Side-chain chemistry at a nanobody interface with a CdiI immunity protein

A surface that mixes nonpolar and acidic side chains poses a chemical problem: a binder must shield the greasy groups from water without burying charges that have no partner. The site studied here, formed by helices and loops of a CdiI immunity protein domain-containing protein from Candidatus Magasanikbacteria, was of this kind. No binding was measured, and all structures and outcomes are computed predictions.

Target sequence: MFEISQDTQAEIEDIAAYLSQVYGFDFPLDVLEDCYSQVRDVPAVRSIAERVRARIEIDPDDIFDDERMGRHLSRLQRAFQFYVDEHLS

Starting nanobody (VHH): EVQLQASGGGLVQAGGSLRLSCAASGRTDNLFAMAWFRQAPGKEREFVTAIIKIGDRTSYTDSVKGRFTISRDNAKNTVYLEMNSLKPEDTAVYYCATVRIYYSLEEGELKPQYYWGQGTQVTVSS

The two are predicted to dock like this:
């Protein structure tokens, strides 16, 4: 099992904190670390995360409707893997 | 967890103004949005307005557009509802709410978690 260097781990944590602070998403480190394990490039992780957020628009009217909010979040999660795959292609 | 405290309700005459506050405490980092709902006697709770953290994007139910304004202060733990040109139809208990988005390891997906405050009574007399 490879280990992420301490410097790389800190950069990923900074991305998570930035995304949570600016966009209001609580990105778990496991998701970002998995993204990094695939693309092996910290700037790419940041770019993918920002592209996913920018593509999926969440309507304020839908936030407190569990079903509609769930569909928004599901689309967001699938978009992550789409952009990872696109980056690697 | 997150605790919400709504305040600022009261009795006002039609045409009057009120300002409600909702203060969040506890784990207040990464709250995605804040919203106001209201419930009049014998009616279901209804959406009034929300503000999303990103870009301070807002939405309002039609009956309050142009009269109500939601805002956040720079501290980011408190939202306000400025209520102008109040009507008897606005009489209700007003609730604030917030949402956190988290990743569920069991389901392998992002999920919302909602938090609701105690209500504050707004009464508008003719």
């Amino acid at each position: 099992m490879f280990e992420i260097s301490q410097d790389t781990q800190a950069e990923i944590e900074d991305i998570a904190a930035y995304l949570s602070q600016v966009y209001g998403f609580d990105f778990p480190l496991d998701v970002l670390e998995d993204c990094y394990s695939q693309v092996r490039d910290v700037p790419a992780v940041r770019s993918i995360a920002e592209r996913v957020r920018a593509r999926i628009e969440i309507d304020p009217d839908d936030i407190f409707d569990d079903e509609r909010m769930g569909r928004h979040l599901s689309r967001l999660q699938r978009a992550f893997q789409f952009y990872v795959d696109e980056h690697l292609s | 967890e997150v605790q919400l405290q709504a305040s600022g309700g009261g009795l006002v005459q039609a045409g009057g103004s009120l300002r409600l506050s909702c203060a969040a405490s506890g784990r207040t980092d990464n709250l995605f949005a804040m919203a106001w709902f209201r419930q009049a006697p014998g009616k279901e709770r209804e959406f009034v307005t929300a503000i999303i953290k990103i870009g301070d994007r807002t939405s309002y139910t039609d009956s309050v557009k142009g009269r109500f304004t939601i805002s956040r202060d720079n501290a980011k733990n408190t939202v306000y509802l400025e209520m102008n040109s109040l009507k008897p139809e606005d009489t209700a208990v007003y609730y604030c709410a917030t949402v956190r988005i988290y990743y569920s390891l069991e389901e392998g997906e992002l999920k919302p978690q909602y938090y609701w405050g105690q209500g504050t009574q707004v009464t508008v007399s003719s």

Residues were numbered sequentially along each chain, with no antibody scheme. Initially, the binder's CDR1, CDR3 and framework surrounded target Phe64, its CDR2 lay against target Pro60 and Ile63, and CDR3 extended to target Leu73 and Gln77. Each trial altered the current lead, at first this starting design, and was compared with it.

In the first trial, G55D conferred improved predicted binding and was carried forward. Neither the glycine nor the aspartate at this CDR2 position touched the target steadily. Aspartate may have restrained the loop, but the contacts offered no explanation.

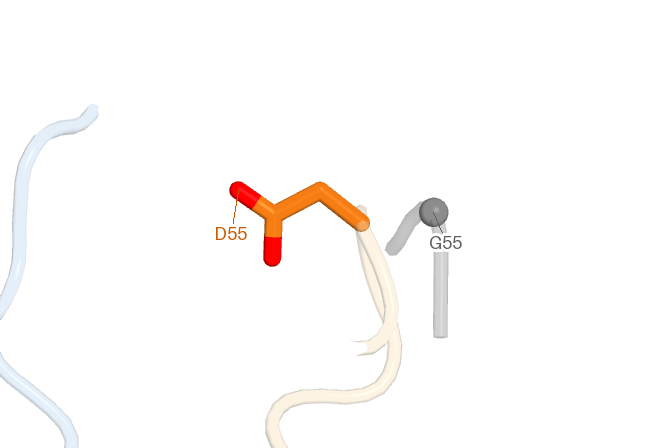
G55D, with no target residue near enough to draw; close-ups show old side chains in gray, new ones in orange and target residues in blue. In every panel, a dashed line is a polar contact in that particular model; the discussion ignores those that don't recur across predictions.

One would expect the next variant, A97Y, to bind more weakly than the current lead. In CDR3, the tyrosine kept alanine's contact with target Phe64 and added a hydrogen bond to the target's Ile63 backbone. Despite new polar contacts elsewhere, binder Ile101 lost target Phe25, suggesting that the bulky ring disturbed the fit.

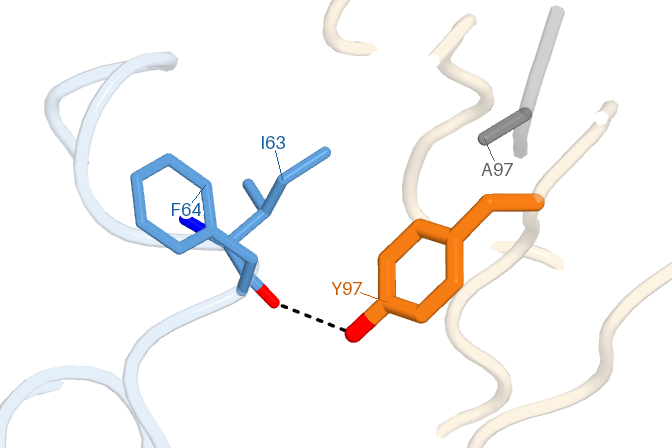
A97Y beside target Ile63 and Phe64.

The model suggested that L105R left affinity about where it was, and the change was not kept. The CDR3 leucine had only grazed target Asp30, whereas arginine formed salt bridges with target Asp30 and Glu33. Exposed ion pairs often barely repay the cost of displacing water.

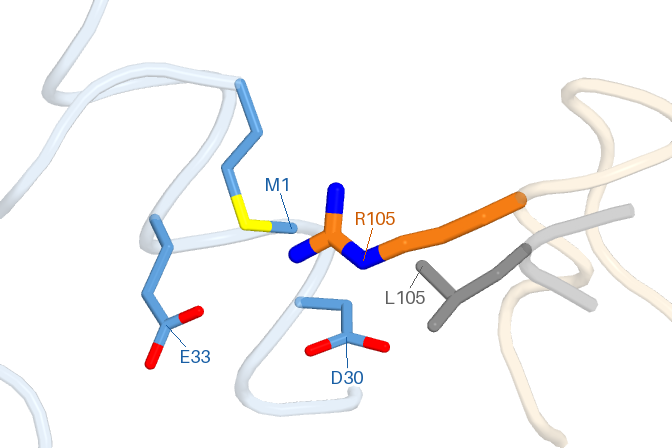
L105R with target Met1, Asp30 and Glu33.

In silico, D29R/I52V/R57E lowered affinity. In CDR1, Arg29 replaced faint contacts with a hydrogen bond to the target's Glu13 backbone. In CDR2, the shorter Val52 kept target Pro60 but lost Ile63, and Glu57 rested on target Pro60 without arginine's bond to the target's Ile58 backbone. Either loss could have mattered.

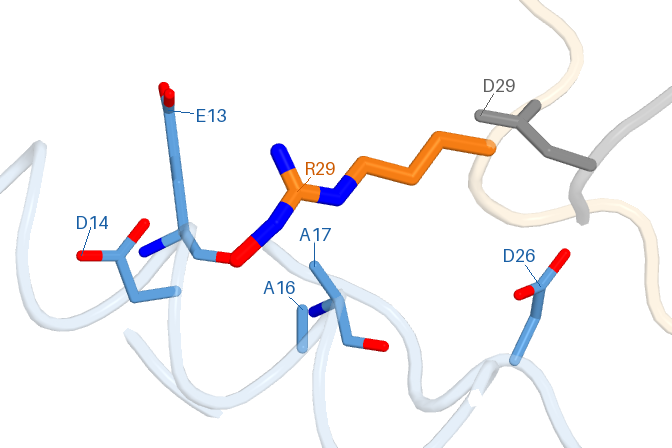
D29R near target Glu13, Asp14 and Asp26.

The N30G variant probably bound more strongly, according to the prediction, and joined G55D in the current lead. Both asparagine and glycine merely brushed target Asp26. Glycine may have eased the CDR1 backbone into a better shape, although the contacts did not show why it helped.

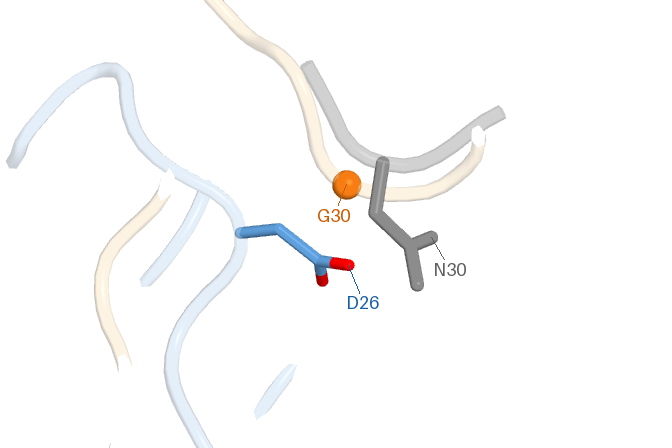
N30G near target Asp26, with the old binder laid onto the new pose.

Judged against this new lead, I52R/I54S/L110I conferred diminished predicted binding. Arg52 kept target Ile63 while adding a salt bridge to target Glu57 and a bond to the target's Ile58 backbone. Its CDR2 neighbour at 54 moved from target Gln21 to Gly24. In CDR3, Ile110 lost target Pro28 but packed against Leu76 and Gln77. No single change could be blamed.

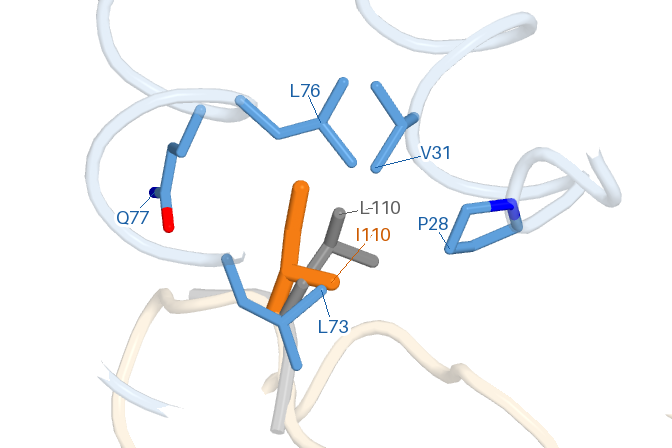
L110I among target Pro28, Val31, Leu73, Leu76 and Gln77.

Weaker binding would be expected of A35V/R57I/P112Y. Val35 in CDR1 still met target Phe64, Ile57 settled on target Pro60, and Tyr112 in CDR3 added a hydrogen bond to target Asp66. However, the pose shifted and binder Ala97 and Val99 both lost target Phe64, perhaps because valine crowded the space around that ring.

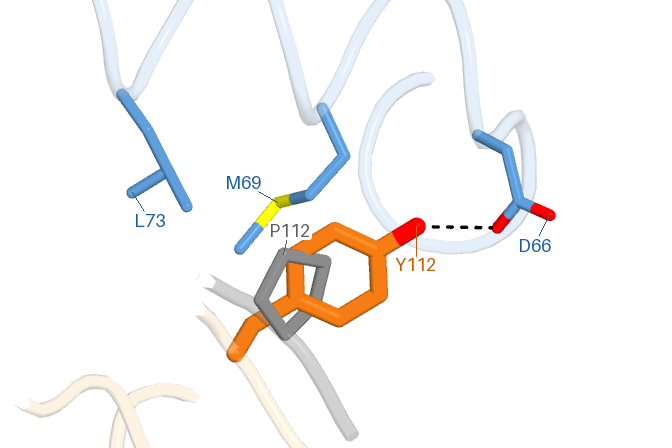
P112Y with target Asp66, Met69 and Leu73.

When L105R was tried again, now with N30G present, the model put affinity lower than before. Leucine had no steady contact in this lead, and arginine only skimmed target Glu33 and Asp34. The earlier salt bridges were absent, so nearby acids evidently did not guarantee pairing.

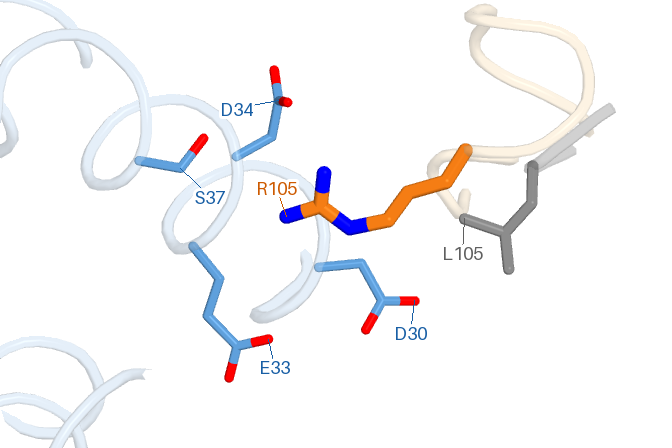
L105R near target Asp30, Glu33, Asp34 and Ser37.

In silico, R57F/T98M/V99K lowered affinity sharply. Binder Arg57 and Thr98 had been marginal at the interface, whereas Val99 had packed against target Phe64. Lysine in that nonpolar setting was a plausible cause, but the variant gave no reliable pose from which to judge.

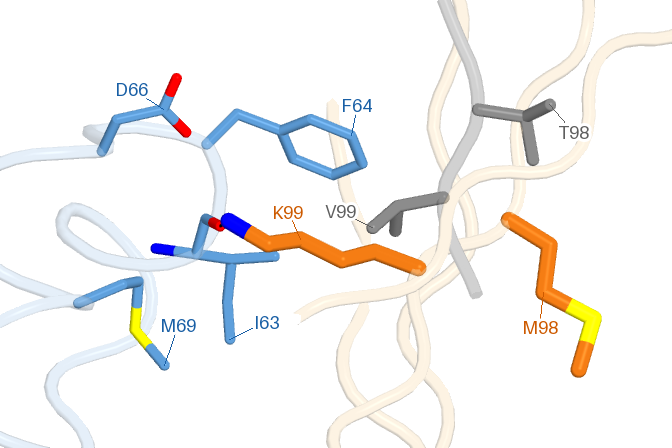
V99K and T98M near target Ile63, Phe64, Asp66 and Met69.

The single L110I variant probably bound far less strongly, by the same modelling. Isoleucine preserved the backbone hydrogen bond to target Gln77 and the contact with target Leu73, but lost leucine's reach to target Pro28 and Val31. Binder Phe32 also left target Phe25. Branching nearer the backbone apparently fitted poorly in this background.

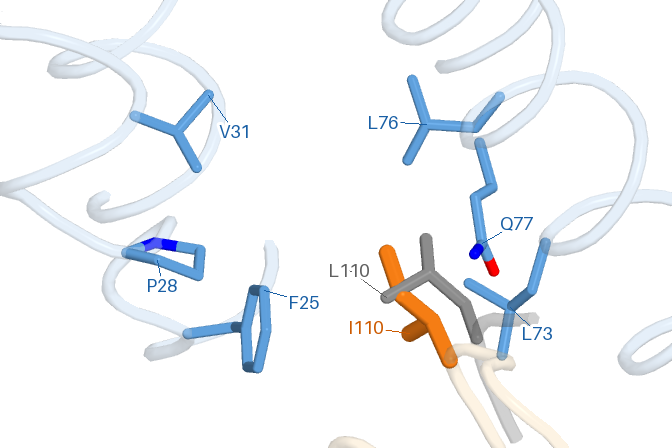
L110I with target Phe25, Pro28, Val31, Leu73 and Gln77.

Judged against the current lead, I54S/T58S/L110I conferred improved predicted binding, and all three changes were kept. Ser54 gave up target Gln21 and only grazed Gly24, while position 58, also in CDR2, made no steady contact before or after. This time Ile110 held target Pro28 along with Leu73 and Gln77. Since L110I alone had fared badly, its effect seemed to depend on one or both serines.

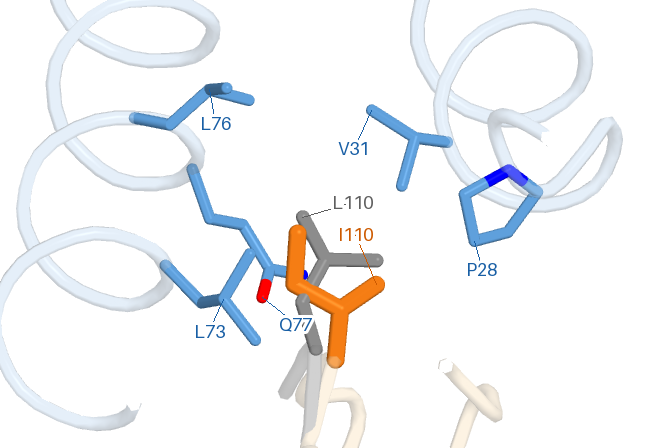
L110I among target Pro28, Val31, Leu73, Leu76 and Gln77.

One would expect P112A to bind much more weakly than this lead. The proline ring had lain against target Met69 and Leu73, whereas alanine scarcely reached Leu73. The pose shifted, and binder Ala33 and Ala50 lost target Phe64. Proline probably supplied both nonpolar surface and stiffness to CDR3.

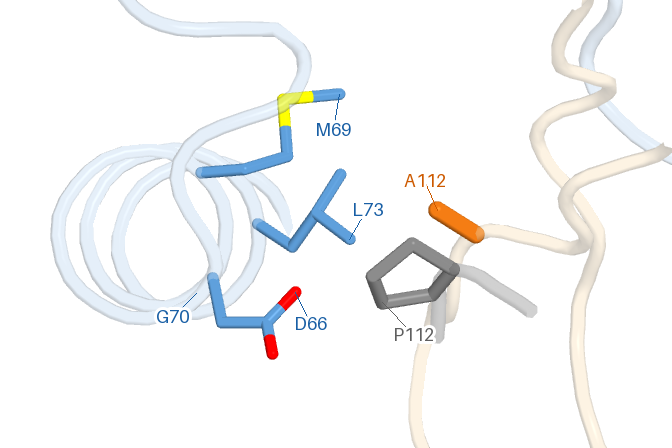
P112A beside target Asp66, Met69, Gly70 and Leu73.

The model suggested that V99R left affinity far lower than before. Arginine kept target Phe64, reached target Ile63 and Met69, and bonded to the Ile63 backbone. Yet the binder shifted, its Ala33 losing target Phe64 and its Ile101 losing target Phe25. A long, charged side chain seemed too much for the space that valine filled.

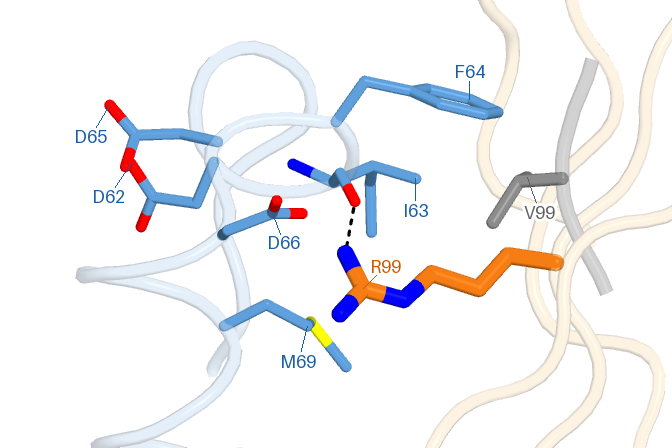
V99R among target Ile63, Phe64, Asp66 and Met69.

In silico, Q113E reduced affinity greatly. Neither residue at this CDR3 position touched the target steadily, but the pose moved and binder Ala33 and Ala50 left target Phe64. Repulsion from the acidic target was conceivable, although no direct contact accounted for the loss.

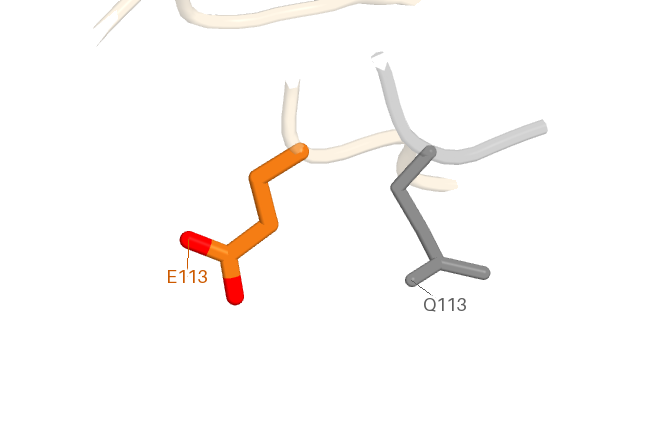
Q113E, with no target residue near enough to draw.

The V99F variant was predicted to bind far less strongly. Valine's contact with target Phe64 gave way to a complex that could not be modelled with confidence. Because phenylalanine is uncharged, excess size was the simplest explanation shared with arginine and lysine at this position.

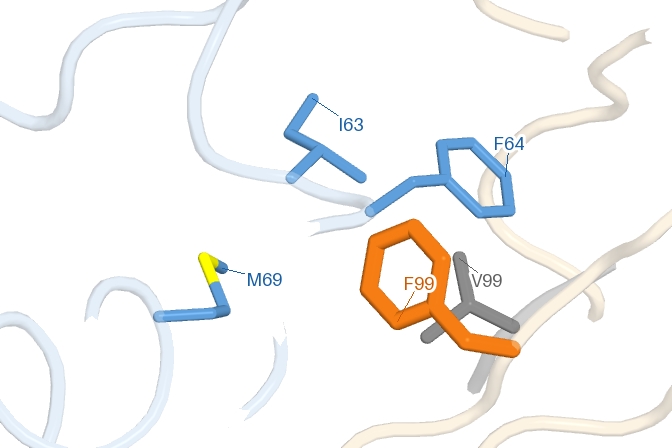
V99F near target Ile63, Phe64 and Met69, with the variant laid onto the earlier design's pose.

Judged against the current lead, L105S conferred greatly diminished predicted binding. Leucine had just touched target Asp30, and serine made no steady contact. Binder Ile110 lost target Pro28 and binder Tyr114 lost target Asp66, so leucine may have supported the shape of CDR3; its own faint contact hardly explained the effect.

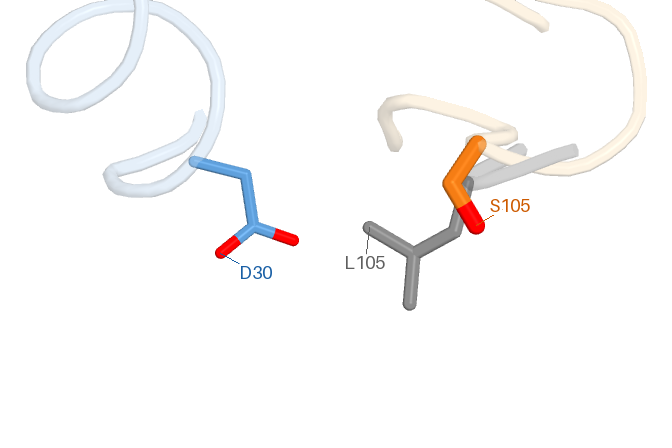
L105S near target Asp30.

One would expect P112Y, tried alone, to bind about as tightly as the current lead, which was retained. Tyrosine preserved the packing on target Met69 and Leu73, reached Gly70 and hydrogen-bonded to Asp66. The pose shifted, however, and binder Phe32 lost target Phe25 while binder Ile101 lost target Leu73. Gains and losses apparently cancelled.

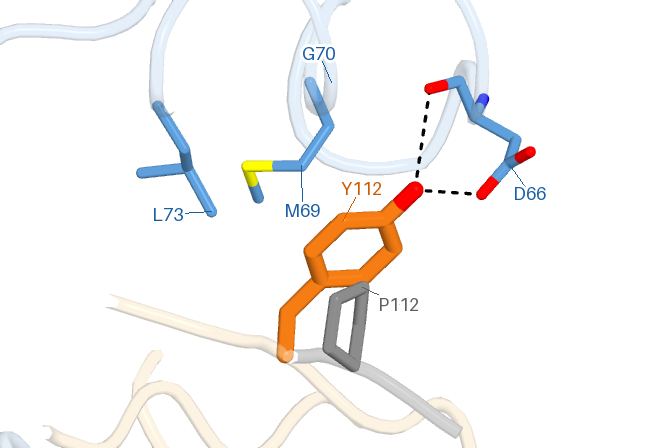
P112Y with target Asp66, Met69, Gly70 and Leu73.

The model suggested that F32T/I101V/Y103G left affinity much lower than before. In CDR1, Thr32 kept target Phe25 but lost Gly24 and Ile63. In CDR3, Val101 retained isoleucine's partners, while Gly103 scarcely met target Asp30 and Val31, which tyrosine had covered. Removing the aromatic rings was the likely cost, although no change was isolated.

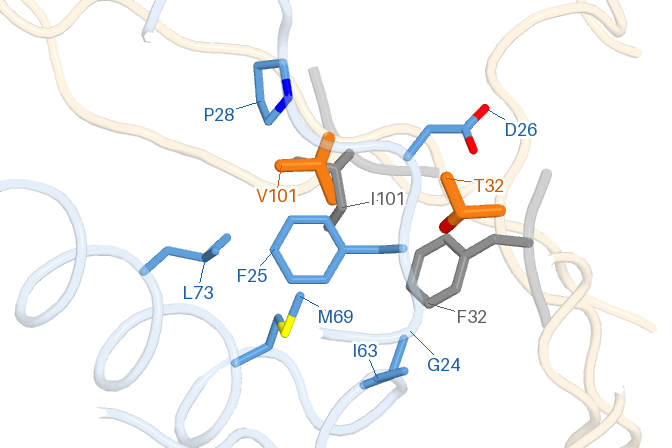
I101V and F32T among target Gly24, Phe25, Pro28, Ile63 and Leu73.

The Y114T variant probably bound far less strongly in the model. Threonine still touched target Phe64, but lost tyrosine's hydrogen bond to the target's Ile63 backbone and its packing on target Asp66. The pose shifted, suggesting that this CDR3 position needed a hydroxyl held out on a long ring.

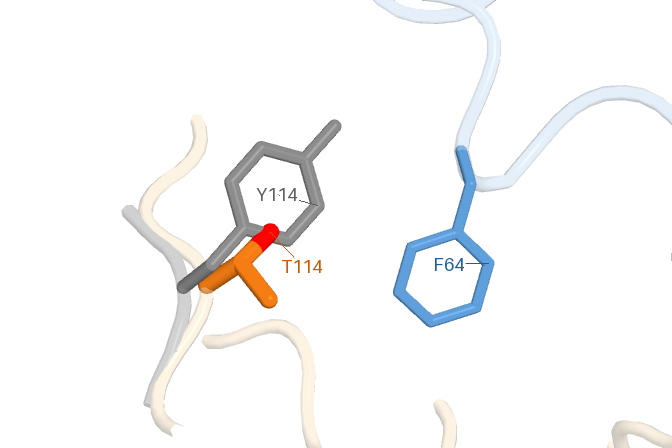
Y114T beside target Phe64, with the old binder laid onto the new pose.

The best design overall carried N30G/I54S/G55D/T58S/L110I. It was predicted to bind far better than the starting nanobody, through a confidently modelled interface.

Final sequence: EVQLQASGGGLVQAGGSLRLSCAASGRTDGLFAMAWFRQAPGKEREFVTAIIKSDDRSSYTDSVKGRFTISRDNAKNTVYLEMNSLKPEDTAVYYCATVRIYYSLEEGEIKPQYYWGQGTQVTVSS

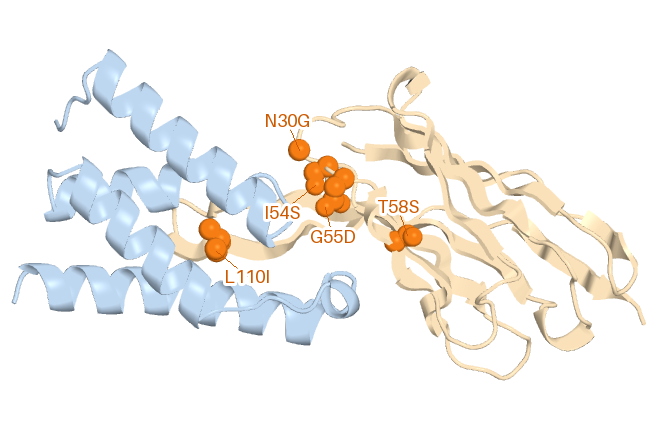
The final complex, with the target in pale blue, the binder in pale orange and side chains that differ from the start as orange spheres.

The predictions favored a close nonpolar enclosure of target Phe64, built from binder Ala33, Ala35, Ala50, Ala97 and Val99 together with Phe37 and Tyr114. Small side chains suited positions 97 and 99, and Tyr114 also secured the target's Ile63 backbone. Binder Phe32 and Ile52 covered target Phe25, Pro60 and Ile63 between them. Further along, binder Ile101, Tyr103, Ile110 and Pro112 supplied aliphatic or ring surfaces to target Pro28, Val31, Met69 and Leu73, while the backbone at 108 and 110 bonded to target Gln77. Position 112 tolerated tyrosine but not alanine, and isoleucine at 110 was favored only alongside Ser54 and Ser58.

The predictions disfavored bulk beside target Phe64, trimming of the binder's contacting rings, and glutamate at 113 or serine at 105. No variant that added salt bridges to the target's acidic residues came out ahead. What they favored instead was an undisturbed nonpolar core, supported by changes such as Gly30 and Asp55 in loop positions that hardly touched the target.